Client: What is the target, and where does the nanobody sit on it?

Consultant: It is a dinitrogenase iron-molybdenum cofactor biosynthesis domain-containing protein from Thermoprotei. The modelled site covers mainly two helical stretches and their neighbouring loops.

Client: Here is the target sequence: MIAIVLTKDRMISSPVEAEEFYVVDLYERRIVSGPHKLRTRGSGLSKLGEIITKMPIYSANGIIVSRIGSEGMELAKSSGTRVFRAKGRLEDLVEEGTVGIVEITQENIDPGCPCCSFKHR

And here is the starting nanobody: QVQLVESGGGLVQPGGSLRLSCAASGFNFENTPNNWYRQVPGQGLEWVTSIFEKGLSVYADSVKGRFTVSRDNPKSTVSLQMNSLKPEDTGVYYCMAAKRFNPANKHWGQGTQVTVSS

Predicted starting complex, target first:
Amino acid sequence: MIAIVLTKDRMISSPVEAEEFYVVDLYERRIVSGPHKLRTRGSGLSKLGEIITKMPIYSANGIIVSRIGSEGMELAKSSGTRVFRAKGRLEDLVEEGTVGIVEITQENIDPGCPCCSFKHR
Amino acid sequence: QVQLVESGGGLVQPGGSLRLSCAASGFNFENTPNNWYRQVPGQGLEWVTSIFEKGLSVYADSVKGRFTVSRDNPKSTVSLQMNSLKPEDTGVYYCMAAKRFNPANKHWGQGTQVTVSS
């Protein structure tokens, strides 16, 4: 599976913090290309919008972020984009056994989840 | 069959307004988010705004405060009110719908041209 990972300083990041992105092949365990600079410097939503429009260029159908808010999650869903959560260094995605990657789906969304906008309400 | 048809594009002076419409058919519109994208000359495809099935809307930074998206579920339409238009808003505007978490099921309209120039 080809995914776009959002990064800052080669660390997996949230959309709002992201400055660059890389293209990774999770089945082949390799970095396909990058770093690619985000043109957008504004909100996380605008950065996520940029990534979604670029996904076809790289044959990507998913994104990898360290966290994502509820509006970002809804935007990804509305475009049919799969969302994965992972924490750590970019290299941890391709090194054997170094990071857990969790797909966020409608069934996995939990109000108490740190990657959700709602918490303790 | 799923169909999305945009209308309302045209030529307008800077500072002007336009209202785009997207007519949808062939799917459960009221339970499906709707998205506006634009093809900007020389810059490729750009996300503009999305409106979710329960009415929450989100906007790209470049249009926030100037554009307003709305939906009319009984008429299966989405409207995009564009105010304070700039030459940078020039492009072909597309309506898009997709099922959540299913990227293979994206449906695009054919687009409507918006031109903002003196």

How should I read the results?

Consultant: Structures and binding outcomes alike are computed predictions, not measurements. Numbering runs sequentially along each chain, without an antibody scheme. Each variant is made from the running best and compared with it.

Client: What does K106R in the binder's CDR3 do?

Consultant: It ranks better and becomes the running best. Lysine hydrogen-bonds to the backbone of target S79. Arginine keeps that bond, rests against S79 and adds a bond to target T81, plausibly because its broad guanidinium group offers more donors. Binder F52 loses its contact with target S78.

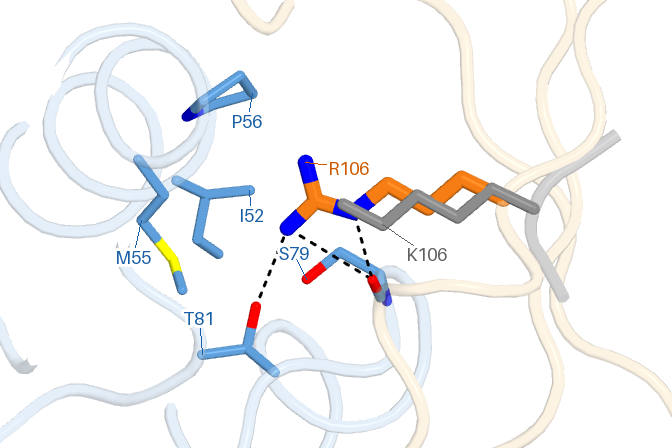
K106R near target I52, M55, P56, S79 and T81, with the old side chain gray, the new one orange and target residues blue. The close-ups each come from a single predicted structure, whose polar contacts are dashed; some don't hold up in repeat predictions, and the text doesn't count them.

Client: And N102R, in the same loop?

Consultant: That variant ranks worse, so N102 stays. Both residues make a backbone-to-backbone hydrogen bond with target G80, so the longer side chain adds no contact. Meanwhile, binder R106 loses its bond to target T81, and binder W47 loses touch with target S46.

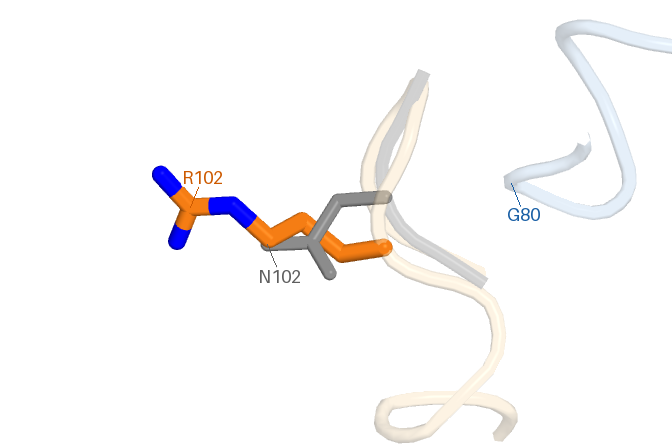
N102R beside target G80.

Client: What about R100Q in CDR3?

Consultant: It ranks about the same and is not kept. Arginine lies against target K77, putting two positive charges close together, while glutamine only grazes target G80. Any relief from repulsion may be offset by losing that packing and the bond from binder R106 to target T81.

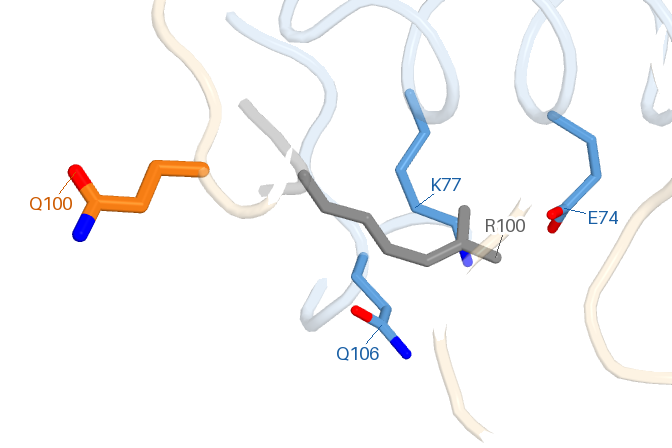
R100Q with target E74, K77 and Q106.

Client: How does Y59M in CDR2 fare?

Consultant: By the model, it is less likely to bind, so tyrosine remains. Either side chain only brushes target S46. Binder W47 loses its contact with that serine, so tyrosine may support the surrounding binder surface.

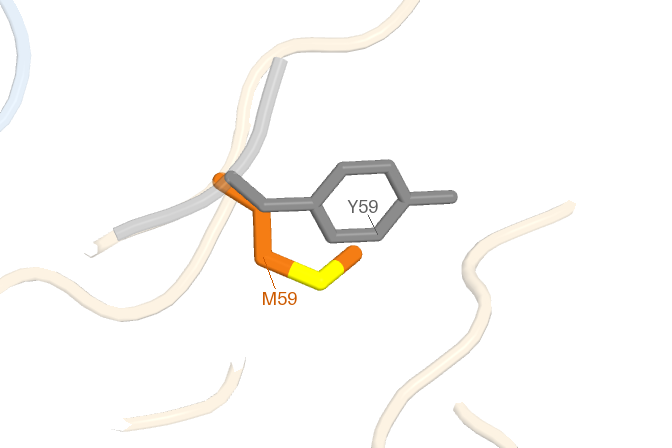
Y59M, with no target residue close enough to draw.

Client: And its neighbour, V58F?

Consultant: It ranks far worse and is dropped. Valine fits against target L45 and E71. With phenylalanine, the model cannot place the nanobody reliably, so there are no new contacts to interpret. The ring may be too bulky for that space.

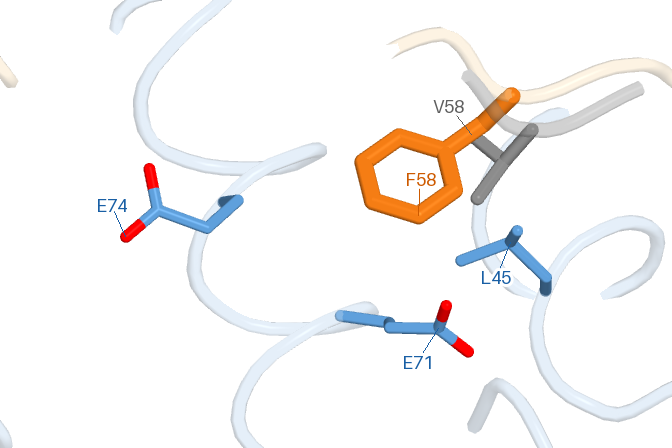
V58F with target L45, E71 and E74.

Client: What happens with R106Q in CDR3?

Consultant: The variant ranks worse, and arginine stays. Glutamine still bonds to the backbone of target S79, but loses the packing there and the bond to target T81. A shorter, neutral side chain seems unable to span both, and a new contact between binder F101 and target A76 does not compensate.

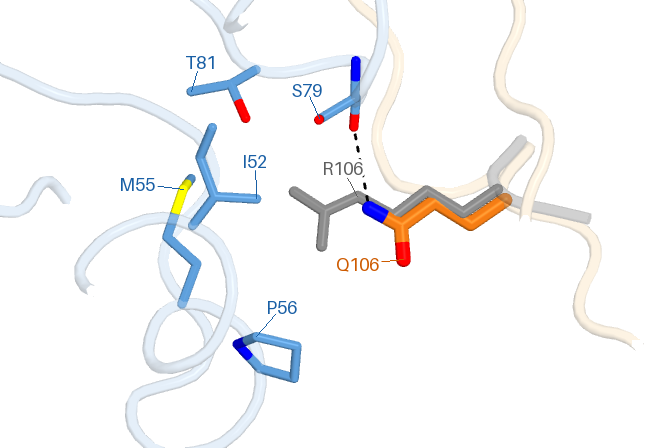
R106Q with target I52, M55, P56, S79 and T81.

Client: What about P33G in CDR1?

Consultant: This ranks better and becomes the running best. Proline sits against target S78, which glycine hardly reaches. However, binder F52 regains S78, and binder F101 gains contact with target A76 and a backbone hydrogen bond with target K77, while binder N102 loses its bond to target G80. Glycine's flexibility may let the neighbouring loops settle differently.

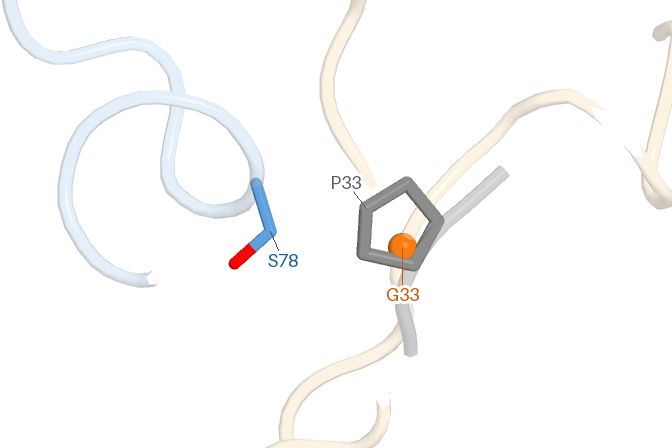
P33G beside target S78.

Client: With G33 in place, how does N102R do?

Consultant: It ranks far worse and is again set aside. Asparagine now skims target G80 and T81, and arginine skims only G80. Binder F101 gains contact with target T105 but loses its backbone bond to target K77. In both backgrounds, arginine appears to disturb other CDR3 contacts.

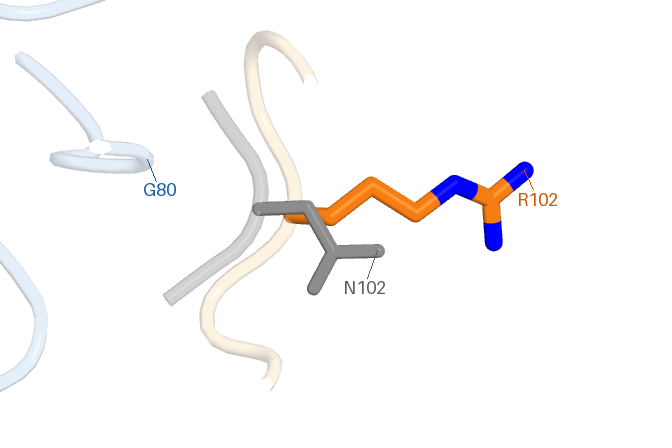
N102R near target G80.

Client: And F52L in CDR2?

Consultant: The model makes it far less likely to bind, so F52 stays. The ring covers target E74, L75 and S78, whereas leucine meets E74, K77 and S78, giving up hydrophobic L75. Binder F101 also loses its backbone bond to K77. Other contacts appear, including a hydrogen bond from binder S50 to target S78, but apparently cannot replace a broad aromatic face against this helix.

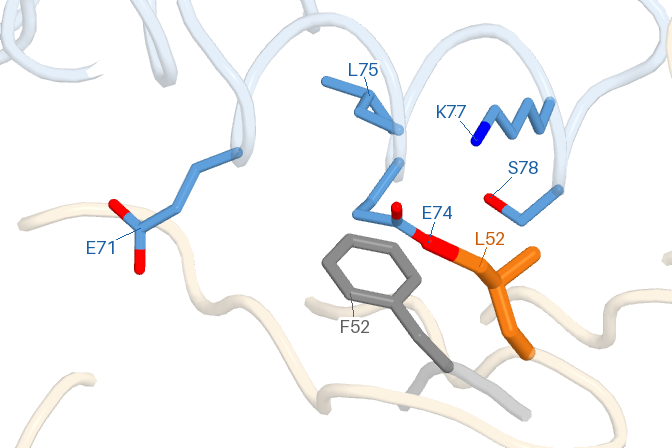
F52L with target E71, E74, L75, K77 and S78.

Client: What does A104G in CDR3 do?

Consultant: It ranks far worse, so alanine is retained. Neither residue has a lasting target contact, and binder F101 even gains one with target T105, so the contacts don't explain this. Glycine might loosen a loop that needs to hold its shape.

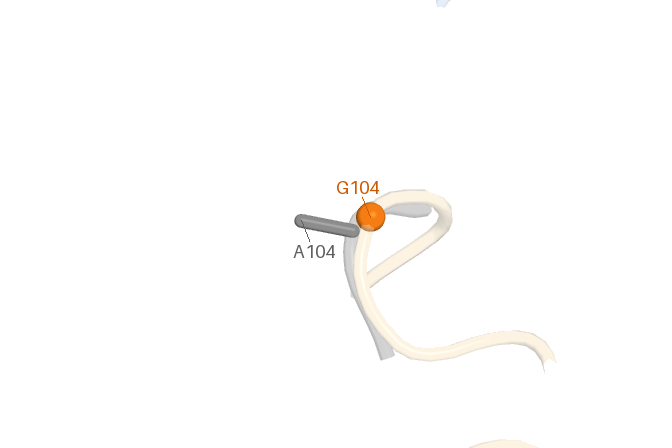
A104G, with no target residue near enough to show.

Client: How about F101N, also in CDR3?

Consultant: That swap ranks far worse and is discarded. Phenylalanine lies against target M73, A76, K77 and I109 and shares a backbone bond with K77. Asparagine loses all of this and only grazes target G80 and R82. Although binder N102 regains its bond to G80, the lost nonpolar packing probably matters more.

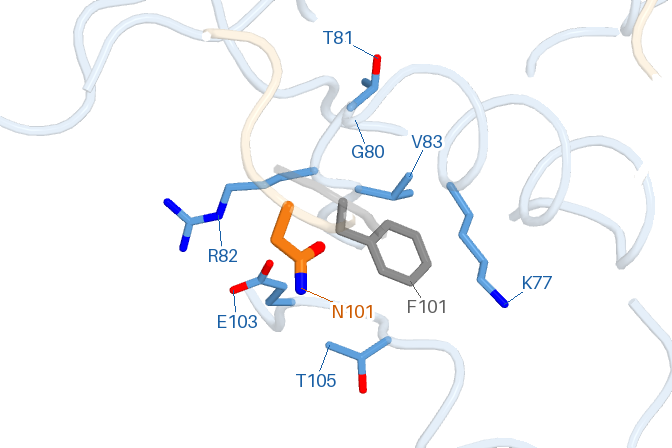
F101N with target K77, G80, T81, R82 and nearby residues.

Client: And N34M in CDR1?

Consultant: It ranks better, giving a new running best. Neither residue steadily touches the target, so the effect is presumably indirect. Binder R106 gains a hydrogen bond to the backbone of target I52, and binder N102 recovers its bond to target G80. These may outweigh the packing lost by binder W47, D61 and F101 against target L45, G42 and M73, respectively.

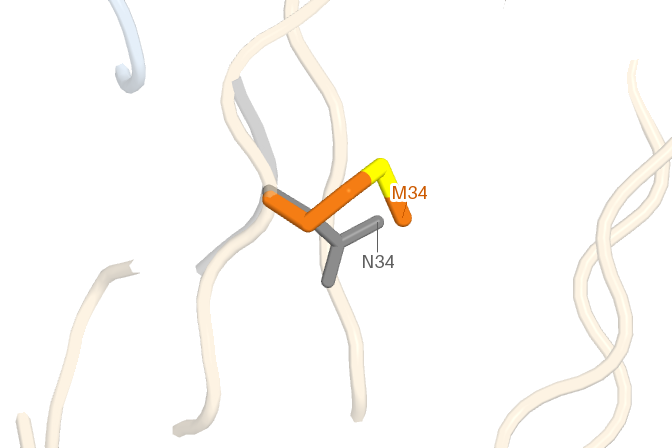
N34M, with no target residue within drawing distance.

Client: What about N35T next door?

Consultant: This variant is far less likely to bind, by the model, and is not kept. Asparagine nestles against target S78 and hydrogen-bonds to both its backbone and side chain. Threonine makes only a glancing contact, suggesting that its shorter, branched side chain cannot reproduce the amide's geometry.

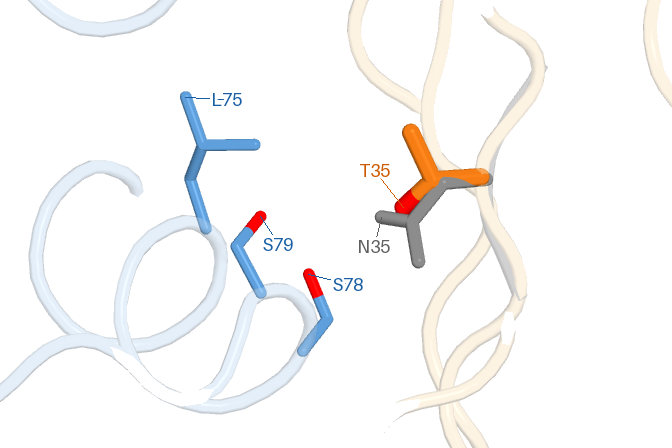
N35T with target L75, S78 and S79.

Client: How does N35S compare with the running best?

Consultant: It ranks worse, so N35 stays. Serine also loses both bonds to target S78. With either swap, binder D61 regains contact with target G42, without rescuing the result. A small hydroxyl side chain seems a poor substitute for an amide here.

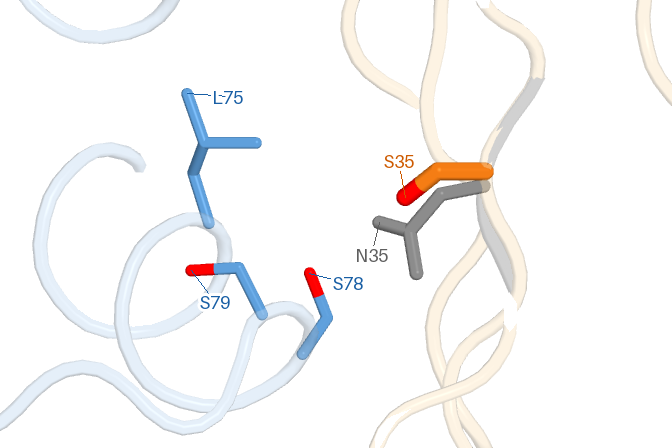
N35S with target L75, S78 and S79.

Client: What does R106H do in CDR3?

Consultant: It ranks far worse, leaving arginine in place. Arginine bonds to target T81 and the backbones of target I52 and S79. Histidine bonds to and rests against S79 alone, probably for lack of reach. Binder W47 and D61 recover their contacts with target L45 and G42, but that is not enough.

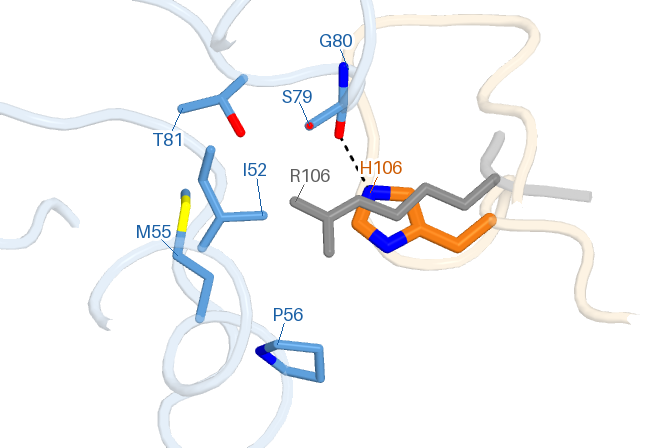
R106H with target I52, M55, P56, S79, G80 and T81.

Client: And F101K?

Consultant: The ranking is essentially unchanged, and F101 stays. In the current running best, phenylalanine leans only on target R82, and lysine does likewise, perhaps through its long carbon chain. The earlier asparagine swap removed much broader packing, so the importance of the ring may depend on how the loop sits.

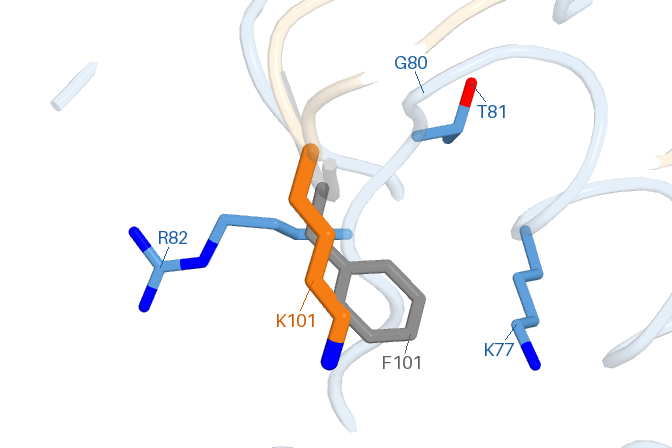
F101K with target K77, G80, T81 and R82.

Client: What about K54S in CDR2?

Consultant: By the model, it is more likely to bind, and it becomes the running best. Neither residue holds a target contact, and no contacts change elsewhere, so they offer no explanation. Removing a positive charge could help indirectly, but that is conjecture.

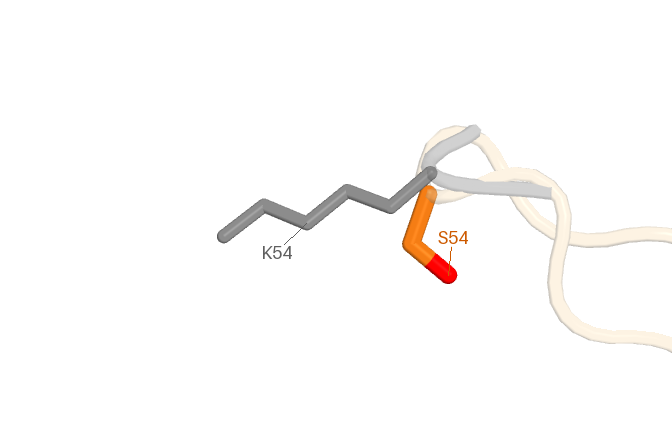
K54S, with no target residue close enough to show.

Client: How does N102Q in CDR3 fare?

Consultant: It ranks about level, so N102 remains. Both amides keep the backbone bond with target G80. That bond needs no particular side chain, yet the arginine results suggest that size or charge still matters here.

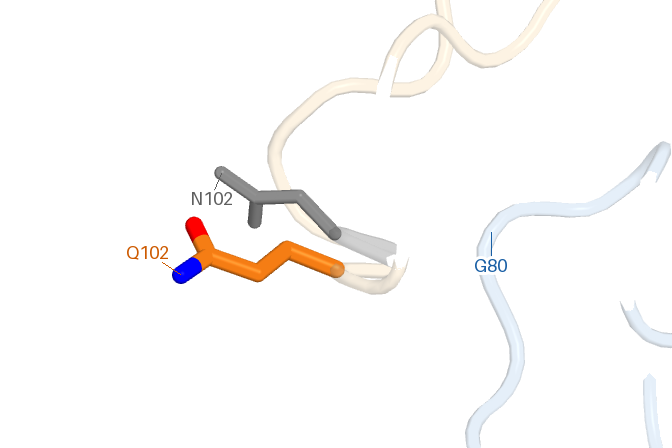
N102Q beside target G80.

Client: Which design is best overall?

Consultant: The one carrying P33G, N34M, K54S and K106R. It ranks far better than the start, and its interface is predicted with confidence.

Its sequence is: QVQLVESGGGLVQPGGSLRLSCAASGFNFENTGMNWYRQVPGQGLEWVTSIFESGLSVYADSVKGRFTVSRDNPKSTVSLQMNSLKPEDTGVYYCMAAKRFNPANRHWGQGTQVTVSS

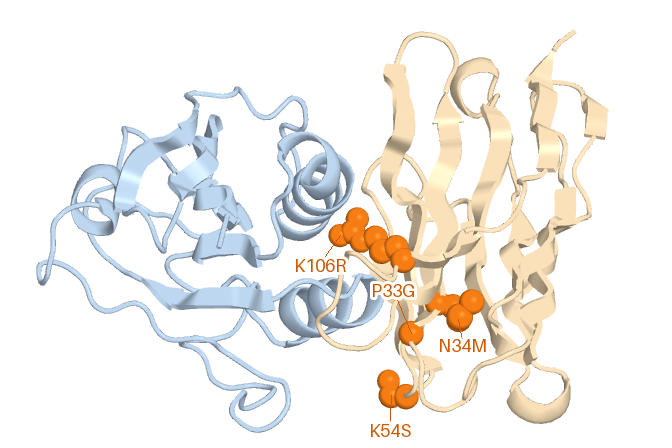
The whole final complex, with the target pale blue, the binder pale orange and side chains that differ from the start as orange spheres.

Client: So what does this target want from a binder?

Consultant: The predictions favor well-placed hydrogen bonds along target S78 to T81. That means asparagine at binder position 35 for target S78, the backbone of binder 102 for target G80, and arginine at binder 106 to bridge target I52, S79 and T81. They also favor an aromatic ring at binder 52 against target E74, L75 and S78, and a compact valine at binder 58 against target L45 and E71.

The binder's framework contributes too, although no swap tests it: Y37 and L45 meet target T53, W47 covers target G49 and L75, and D61 bonds to target S43 and S46. Away from close contact, the model prefers binder G33, M34 and S54, with Y59 and A104 retained.

In the binder, the predictions argue against shorter side chains at 35 or 106, leucine at 52, a bulky ring at 58, arginine at 102 and glycine at 104. At 101, they favor a side chain large enough to rest against the target over a short, polar asparagine.